The target was dihydropteridine reductase.

Target sequence: MSSGKVIVYGGKGALGSAILEFFKKNGYTVLNIDLSANDQADSNILVDGNKNWTEQEQSILEQTASSLQGSQVDGVFCVAGGWAGGSASSKDFVKNADLMIKQSVWSSAIAAKLATTHLKPGGLLQLTGAAAAMGPTPSMIGYGMAKAAVHHLTSSLAAKDSGLPDNSAVLTIMPVTLDTPMNRKWMPNADHSSWTPLSFISEHLLKWTTETSSRPSSGALLKITTENGTSTITPQ

Starting binder sequence: GKFEFGGFDLNDLDPEVLEQLKQMMAAIMQAMESEEDAEKYFDKRADQVREFLEQKGYKHLAEEVEKDFRELLEIFANQ

Structure prediction before any mutation:
């Protein structure tokens, strides 16, 4: 019995994998968009990291259309991203800023474009920001620039006549510390009670996808924090 | 634990340096990428944190990052 379809841009990463597996468990068909395949996805749309922005867009749109064959999706979730530090005086400042733009801005813009074409009316577009980018980030300027661009994209998409389907919403999550297998493996002695479970995010994405009345306002930037094992979502 | 690293009380950092360090550590721990080798992932980030501390004049701390970046991360993860 099919519950619907979703696209996970970044479905090979830790958060993306958790979202993908959770939605499959709940009866969804899941399309992964990433540099490499996720074996748990129903379809894989592969990104060619050597292509420029518009070439990646064209390739992803073509592969997605071929996979969907005219059907629409209930959600488009973009959790692609990464981190690099650096001030303006850092040796690789522009190189690292370029990488941050590719990982967060290229992916988010393509996810938005997919939503204009494939998201059902009333569907959910989710993007990934960072709370630090709400202010200056002088030690990680490229990262802050990219995440601020995602925040601006969020507010623009939420505005009237942005091109998103009728009654759709765009929500941007800003998780802090995530409880991932990599973080657990690397920091075995850390107190995990302040780490946000991946299931907390997955469960809220499902709720917001299926219960439109439960959604924060479209355009919201949602900080996700965990204290003493309790996770909260705070609109900024 | 205490908010100390390599025998240095991190509360004694310049407030702006401490804030920037907190931002960097939180971003690193947001770890959305999938890596099979956690050491390789964090070694790359350790180099950037070391460089930052050296540029801010905290050579002792930068040397301690080379020795045990995991300890620094765990200190901030327990905040």
């Amino acid at each position: 019995m099919s519950s619907g379809k979703v696209i996970v841009y970044g479905g090979k990463g830790a958060l993306g994998s958790a979202i993908l597996e959770f939605f499959k468990k709940n009866g969804y068909t899941v399309l992964n968009i990433d540099l490499s395949a996720n074996d748990q996805a129903d379809s894989n749309i592969l990104v060619d990291g050597n292509k420029n922005w518009t070439e990646q867009e064209q390739s992803i749109l073509e592969q997605t259309a071929s996979s969907l064959q005219g059907s629409q999706v209930d959600g488009v979730f973009c959790v692609a991203g990464g981190w690099a530090g650096g001030s303006a005086s850092s040796k690789d400042f522009v190189k690292n800023a370029d990488l941050m733009i590719k990982q967060s801005v290229w992916s988010s813009a393509i996810a938005a474009k997919l939503a204009t074409t494939h998201l059902k009316p009333g569907g959910l577009l989710q993007l990934t920001g960072a709370a630090a980018a709400m202010g200056p980030t002088p030690s990680m300027i490229g990262y802050g620039m990219a995440k601020a661009a995602v925040h601006h994209l969020t507010s623009s998409l939420a505005a009237k006549d942005s091109g998103l389907p009728d009654n759709s919403a765009v929500l941007t999550i800003m998780p802090v510390t995530l409880d991932t297998p990599m973080n657990r493996k690397w920091m075995p002695n850390a107190d995990h009670s302040s780490w946000t479970p991946l299931s907390f995010i997955s469960e809220h994405l499902l709720k917001w996808t299926t219960e439109t009345s439960s959604r924060p306002s479209s355009g919201a930037l949602l900080k996700i924090t965990t204290e003493n094992g309790t996770s909260t979502i705070t609109p900024q | 634990g205490k908010f100390e690293f390599g025998g240095f009380d991190l509360n004694d950092l310049d407030p702006e340096v401490l804030e920037q360090l907190k931002q960097m550590m939180a971003a690193i721990m947001q770890a959305m990428e999938s890596e099979e080798d956690a050491e390789k992932y964090f070694d790359k980030r350790a180099d950037q944190v070391r460089e930052f501390l050296e540029q801010k004049g905290y050579k002792h701390l930068a040397e301690e990052v080379e020795k045990d970046f995991r300890e620094l991360l765990e200190i901030f993860a327990n905040q």

All structures and binding outcomes described here were predicted by computation, not measured.

The first mutant combined M32D and Q48N. The binder's loop residue M32 lay against the target's L15, V79 and T128, while Q48, in helix 2, touched W83 and A84 and hydrogen-bonded to the G85 backbone. Predicted affinity rose, and this mutant became the incumbent. D32 accepted hydrogen bonds from the target backbone at A14, L15 and G16, and N48 kept the bond to G85. A carboxylate plausibly suited the exposed amides at the start of this target helix, although neither mutation was tested alone.

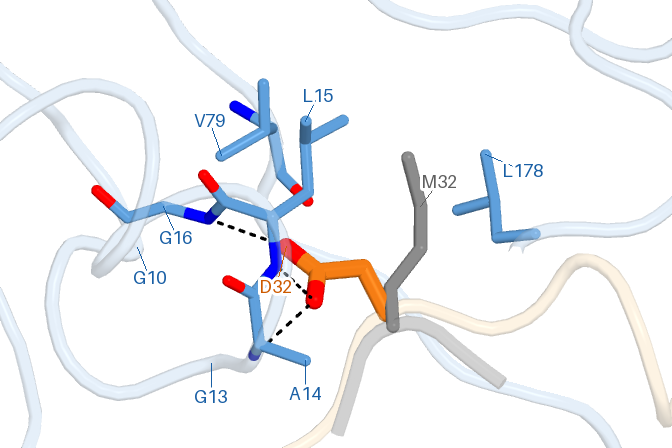
M32D, with the old side chain in gray, the new in orange, and target residues including A14, L15 and G16 in blue. Only one of the repeated predictions is pictured each time, with dashes for its possible hydrogen bonds; the text follows the consensus of the predictions, so the two can differ.

E36M changed a loop residue with no steady target contact, and N78T a helix 4 residue that touched the target's A190 and bonded to the D191 backbone. The pair underperformed the incumbent in silico. M36 found no partner, and T78 kept the bond while shifting its packing to D191. These small changes did not clearly explain the decline.

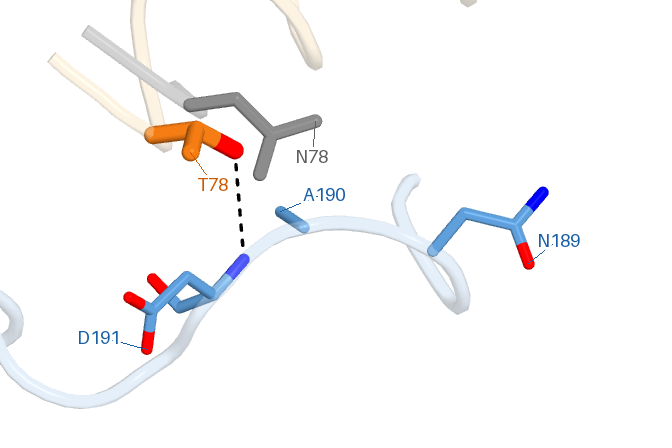
N78T beside the target's N189, A190 and D191.

E33F was paired with F52K. The binder's E33 shared a backbone hydrogen bond with the target's A14, and F52, in helix 2, rested on S139. Predicted affinity was essentially unchanged, and neither mutation was kept. F33 retained the backbone bond and reached the target's G82, while K52 hydrogen-bonded to S139. Either both were tolerated or their effects cancelled.

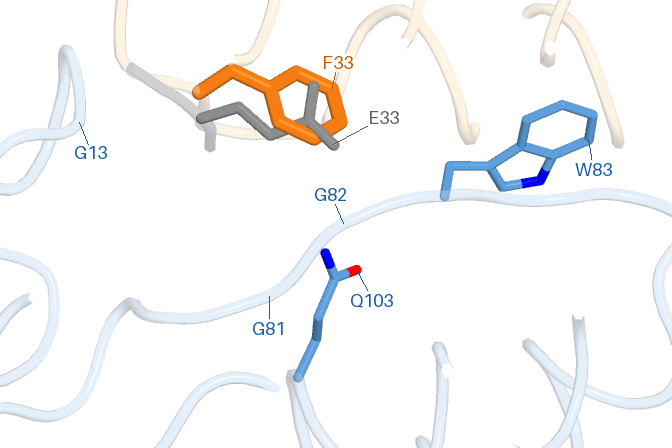
E33F near the target's G81, G82 and W83.

Q30L and N78Y came next. Q30, in binder helix 1, hydrogen-bonded to the target's Y143 and G129 backbone, and N78 to the D191 backbone. The mutant was predicted to bind more weakly. L30 lay against the target's P175 and L178, and Y78 against D191, but those hydrogen bonds were gone. Packing probably could not replace the bonds made by the amides.

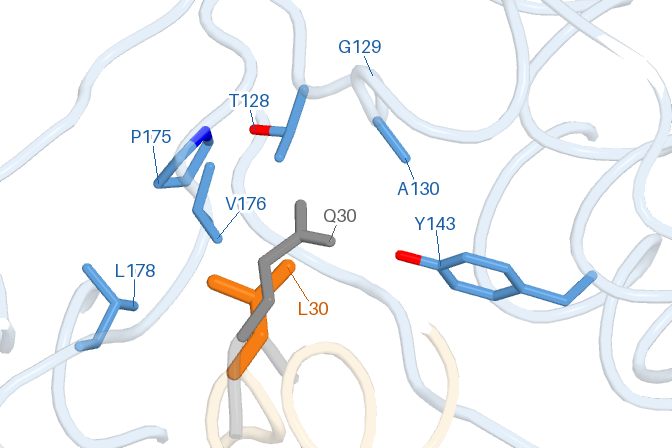
Q30L among the target's G129, Y143, P175 and L178.

R45K and L73M altered a helix 2 residue lying on the target's W83 and a helix 4 residue lying on M187. This mutant outperformed the incumbent in silico, and both mutations were carried forward. K45 hydrogen-bonded to the W83 backbone, as did the binder's E33, while M73 stayed on M187 and the binder's M29 reached the target's W195. The flexible replacements may have let their neighbors settle, though their contributions could not be separated.

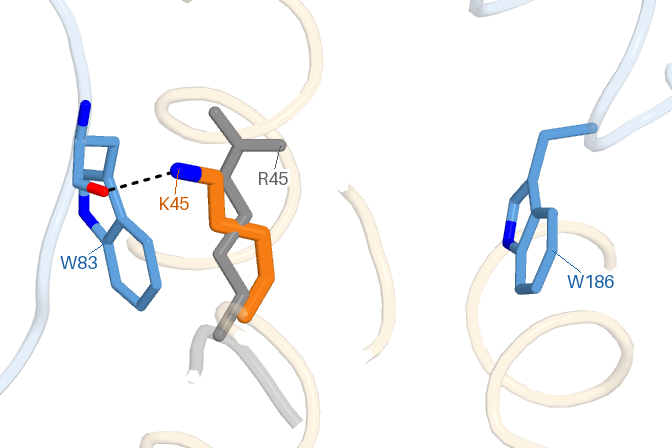
R45K with the target's W83 and W186.

Q20K and E39K placed lysines where binder helix 1 met the target's P138 and S139, and where helix 2 met W186. Predicted affinity fell sharply. K20 kept P138 but lost S139, and K39 only grazed W186. Thinner packing at both sites, perhaps compounded by the added positive charge, was a possible cause.

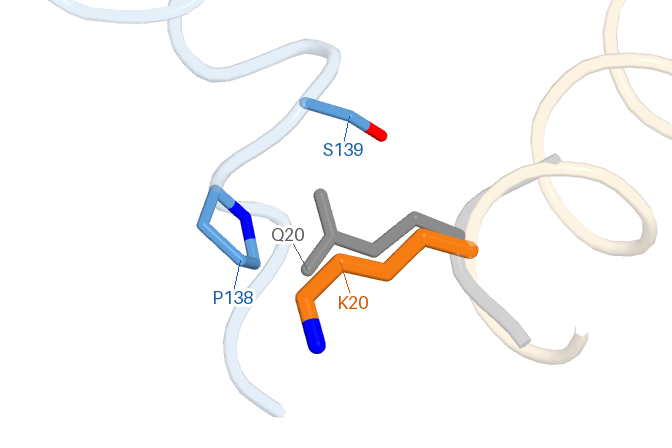
Q20K next to the target's P138 and S139.

R70L and A77E both lay in binder helix 4. R70 rested on the target's W186 and bonded to its backbone, whereas A77 only brushed a patch including M187 and W195. The mutant was predicted to bind far more weakly. E77 gained a hydrogen bond to W195, but L70 kept only the packing on W186. Losing the arginine's bond, or crowding a charge into the alanine's place, could have been responsible.

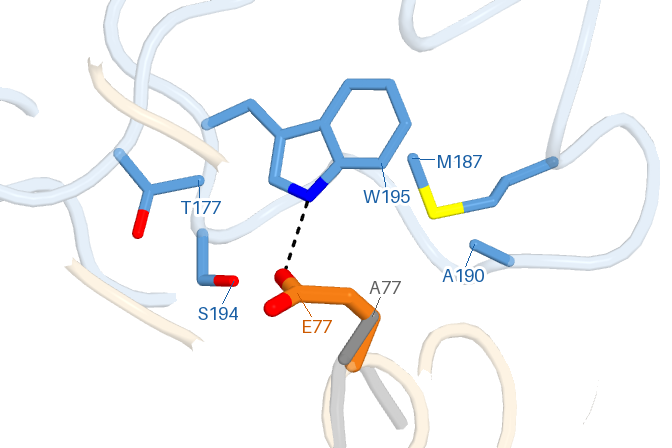
A77E near the target's M187, S194 and W195.

E36I was combined with E51K. The binder's E36 scarcely reached the target's M182, while E51, in helix 2, touched S90 and bonded to the K91 backbone. In silico, the mutant underperformed. I36 made no lasting contact, and K51 exchanged the glutamate's contacts for a salt bridge with the target's D92. That ion pair may have been worth less than the bond it replaced, although a hydrophobic residue at position 36 had also accompanied an earlier decline.

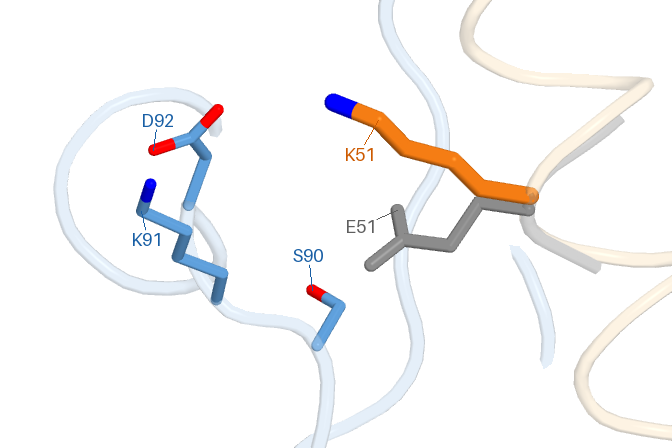
E51K alongside the target's S90, K91 and D92.

E33D shortened a loop side chain that touched the target's G82 and bonded to the W83 backbone, and F69Y added a hydroxyl to a helix 4 residue at the fringe of W186. Computed affinity dropped. Y69 had no stable contact, and D33 only skimmed the target, suggesting that aspartate was too short to reach the W83 backbone.

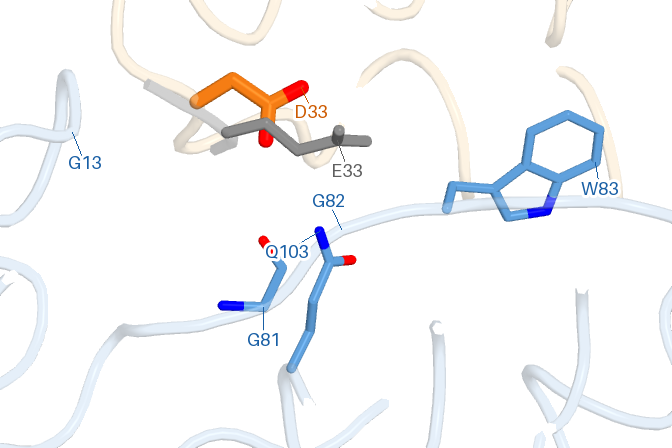
E33D with the target's G13, G82 and W83.

D32N and E36N neutralized two acids in the binder loop, the former bonded to the target's A14 and L15 backbone and the latter hardly touching M182. The mutant performed on a par with the incumbent in silico and was not adopted. N36 remained peripheral, while N32 added backbone bonds with the target's G10, G16, V79 and G81. Charge thus seemed dispensable at position 32, and packing lost along binder helix 1 may have offset the new bonds.

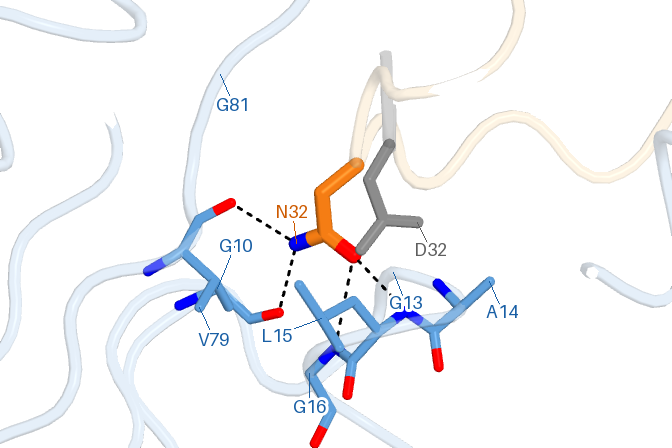
D32N amid the target's G10, A14, L15, G16, V79 and G81.

A27I and Q30Y enlarged two helix 1 residues. A27 nestled against the target's W83, M140 and Y143, and Q30 bonded to G129 and Y143. Weaker binding was predicted, and the binder shifted its pose. I27 moved to the target's L178 and M187, Y30 lay along V79 to G82, and the binder's M29 lost its backbone bond with L178. The original arrangement apparently lacked room for the combined bulk.

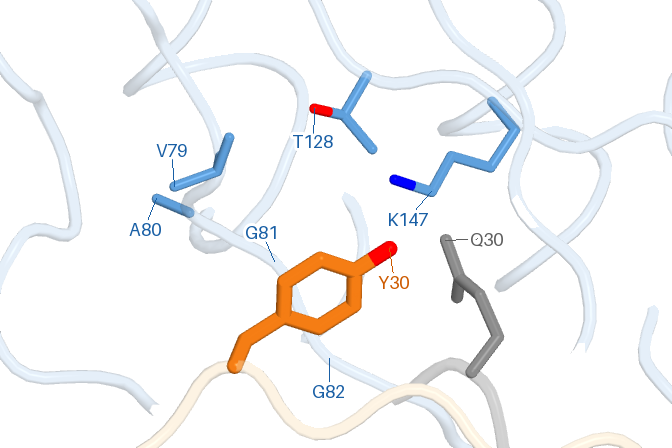
Q30Y, with the old binder overlaid on the new pose, near the target's V79 to G82 and T128.

K45L and E74A replaced binder side chains that hydrogen-bonded to the target backbone, at W83 and N189 respectively. The mutant underperformed by a wide margin in silico. L45 still touched W83 and A74 still touched M187, but both bonds disappeared, along with that from the binder's E33 to W83. These polar links probably helped to hold helices 2 and 4 in place.

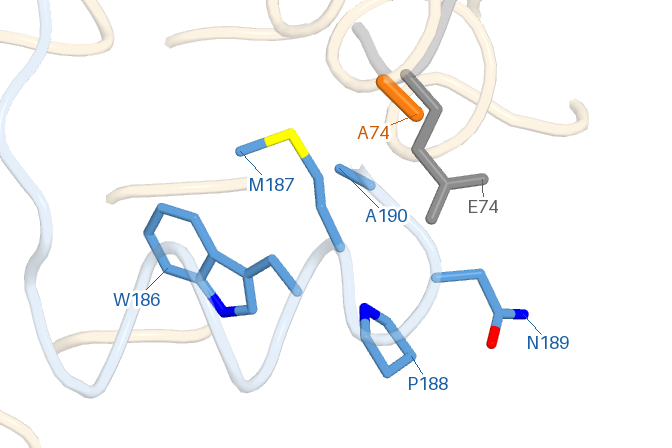
E74A beside the target's M187, P188 and N189.

K45W and V49Y introduced aromatic rings into binder helix 2, where K45 bonded to the target's W83 and V49 lay just within its reach. Predicted affinity declined. Yet W45 preserved the bond and added the target's W186, and Y49 settled against W83. The cost may have been indirect, since the binder's E33 lost its own bond to W83 and helix 1 lost some packing.

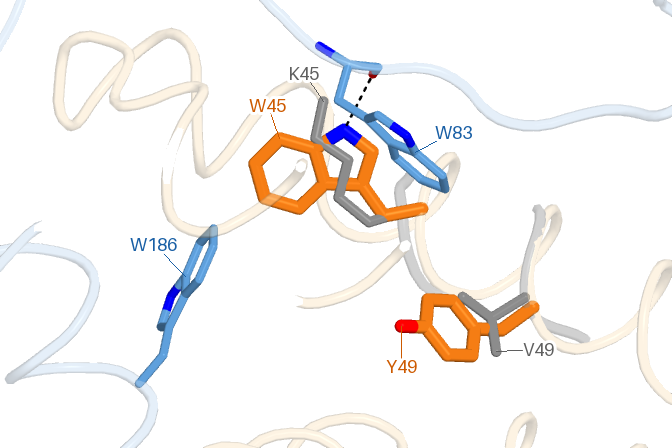
K45W and V49Y with the target's W83 and W186.

D32S and Y41K changed the loop aspartate bonded to the target's A14 and L15, and a helix 2 tyrosine resting on M182. Modelled affinity held about level, so the incumbent stayed. S32 remained against A14 and L15, with a backbone bond to A14, while K41 left M182. The binder's E35 and E39 took up contact with M182, and E39 formed a salt bridge with the target's K185, which may have compensated.

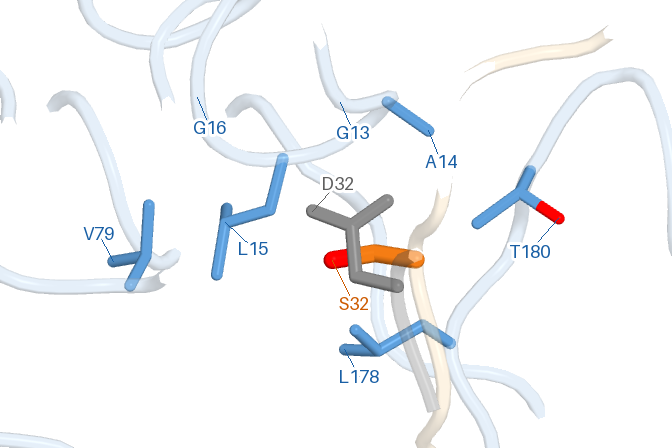
D32S near the target's A14, L15 and G16.

M29H was tested with R70M. The binder's M29 lay against the target's T177, M187 and W195 and shared a backbone bond with L178, while R70 bonded to the W186 backbone. The mutant was predicted to bind more weakly. H29 lost W195 and the L178 bond, and M70 touched W186 without bonding to it. As with R70L, the missing hydrogen bond was a plausible contributor, and the rigid, more polar histidine may also have fitted less well.

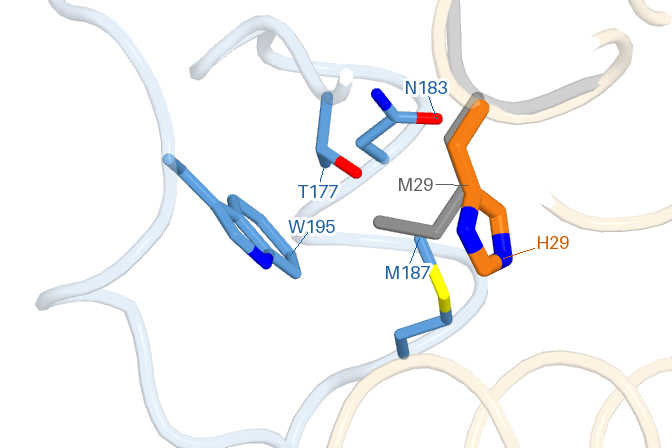
M29H among the target's T177, N183, M187 and W195.

Q20N shortened the binder residue lying on the target's P138 and S139, and E33Y replaced the glutamate that engaged G82 and W83. A large fall in predicted affinity followed. N20 lost P138, while Y33 turned toward the target's M182 and hydrogen-bonded to N183. The new contacts apparently did not make up for those surrendered, though either mutation could have dominated.

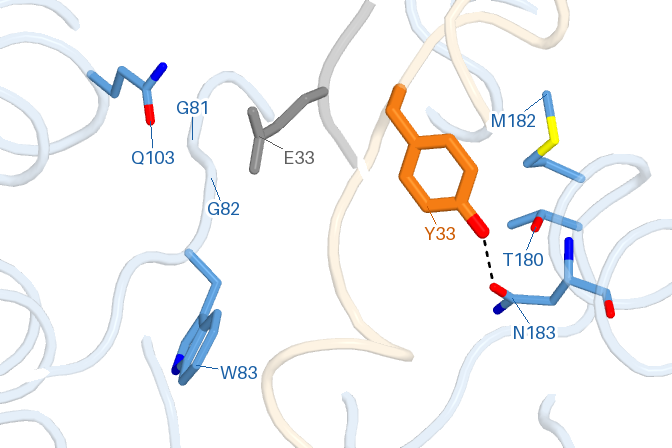
E33Y with the target's G82, W83, M182 and N183.

The best design overall carried M32D, R45K, Q48N and L73M. It was predicted to bind far more tightly than the starting binder, and its interface was modelled with confidence.

Final binder sequence: GKFEFGGFDLNDLDPEVLEQLKQMMAAIMQADESEEDAEKYFDKKADNVREFLEQKGYKHLAEEVEKDFRELMEIFANQ

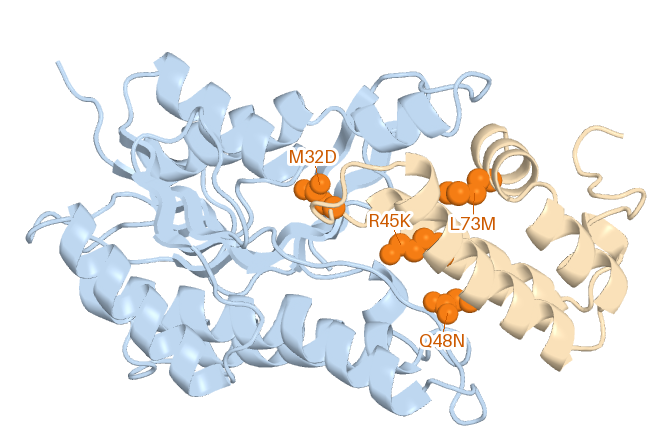
The final complex, with the target in pale blue, the binder in pale orange and the side chains that differ from the start as orange spheres.

The predictions favored a binder that combined packing on the target's W83, M182, W186 and M187 with hydrogen bonds to its backbone, although paired mutations left each positional preference an inference. In binder helix 1, this meant glutamine at 20 and 30, a small residue at 27 and methionine at 29. In the loop, it meant a small polar residue at 32, where aspartate, asparagine and serine fared similarly, and the reach of glutamate at 33. Helices 2 and 4 did best with K45, N48, E51, R70, E74 and N78 bonding to the target backbone, and with F42 and M73 providing hydrophobic contact. The predictions disfavored replacing those polar side chains with nonpolar ones, adding bulk at 27 and 30 or at 45 and 49, reversing the charge at 39 or 51, and placing glutamate at 77.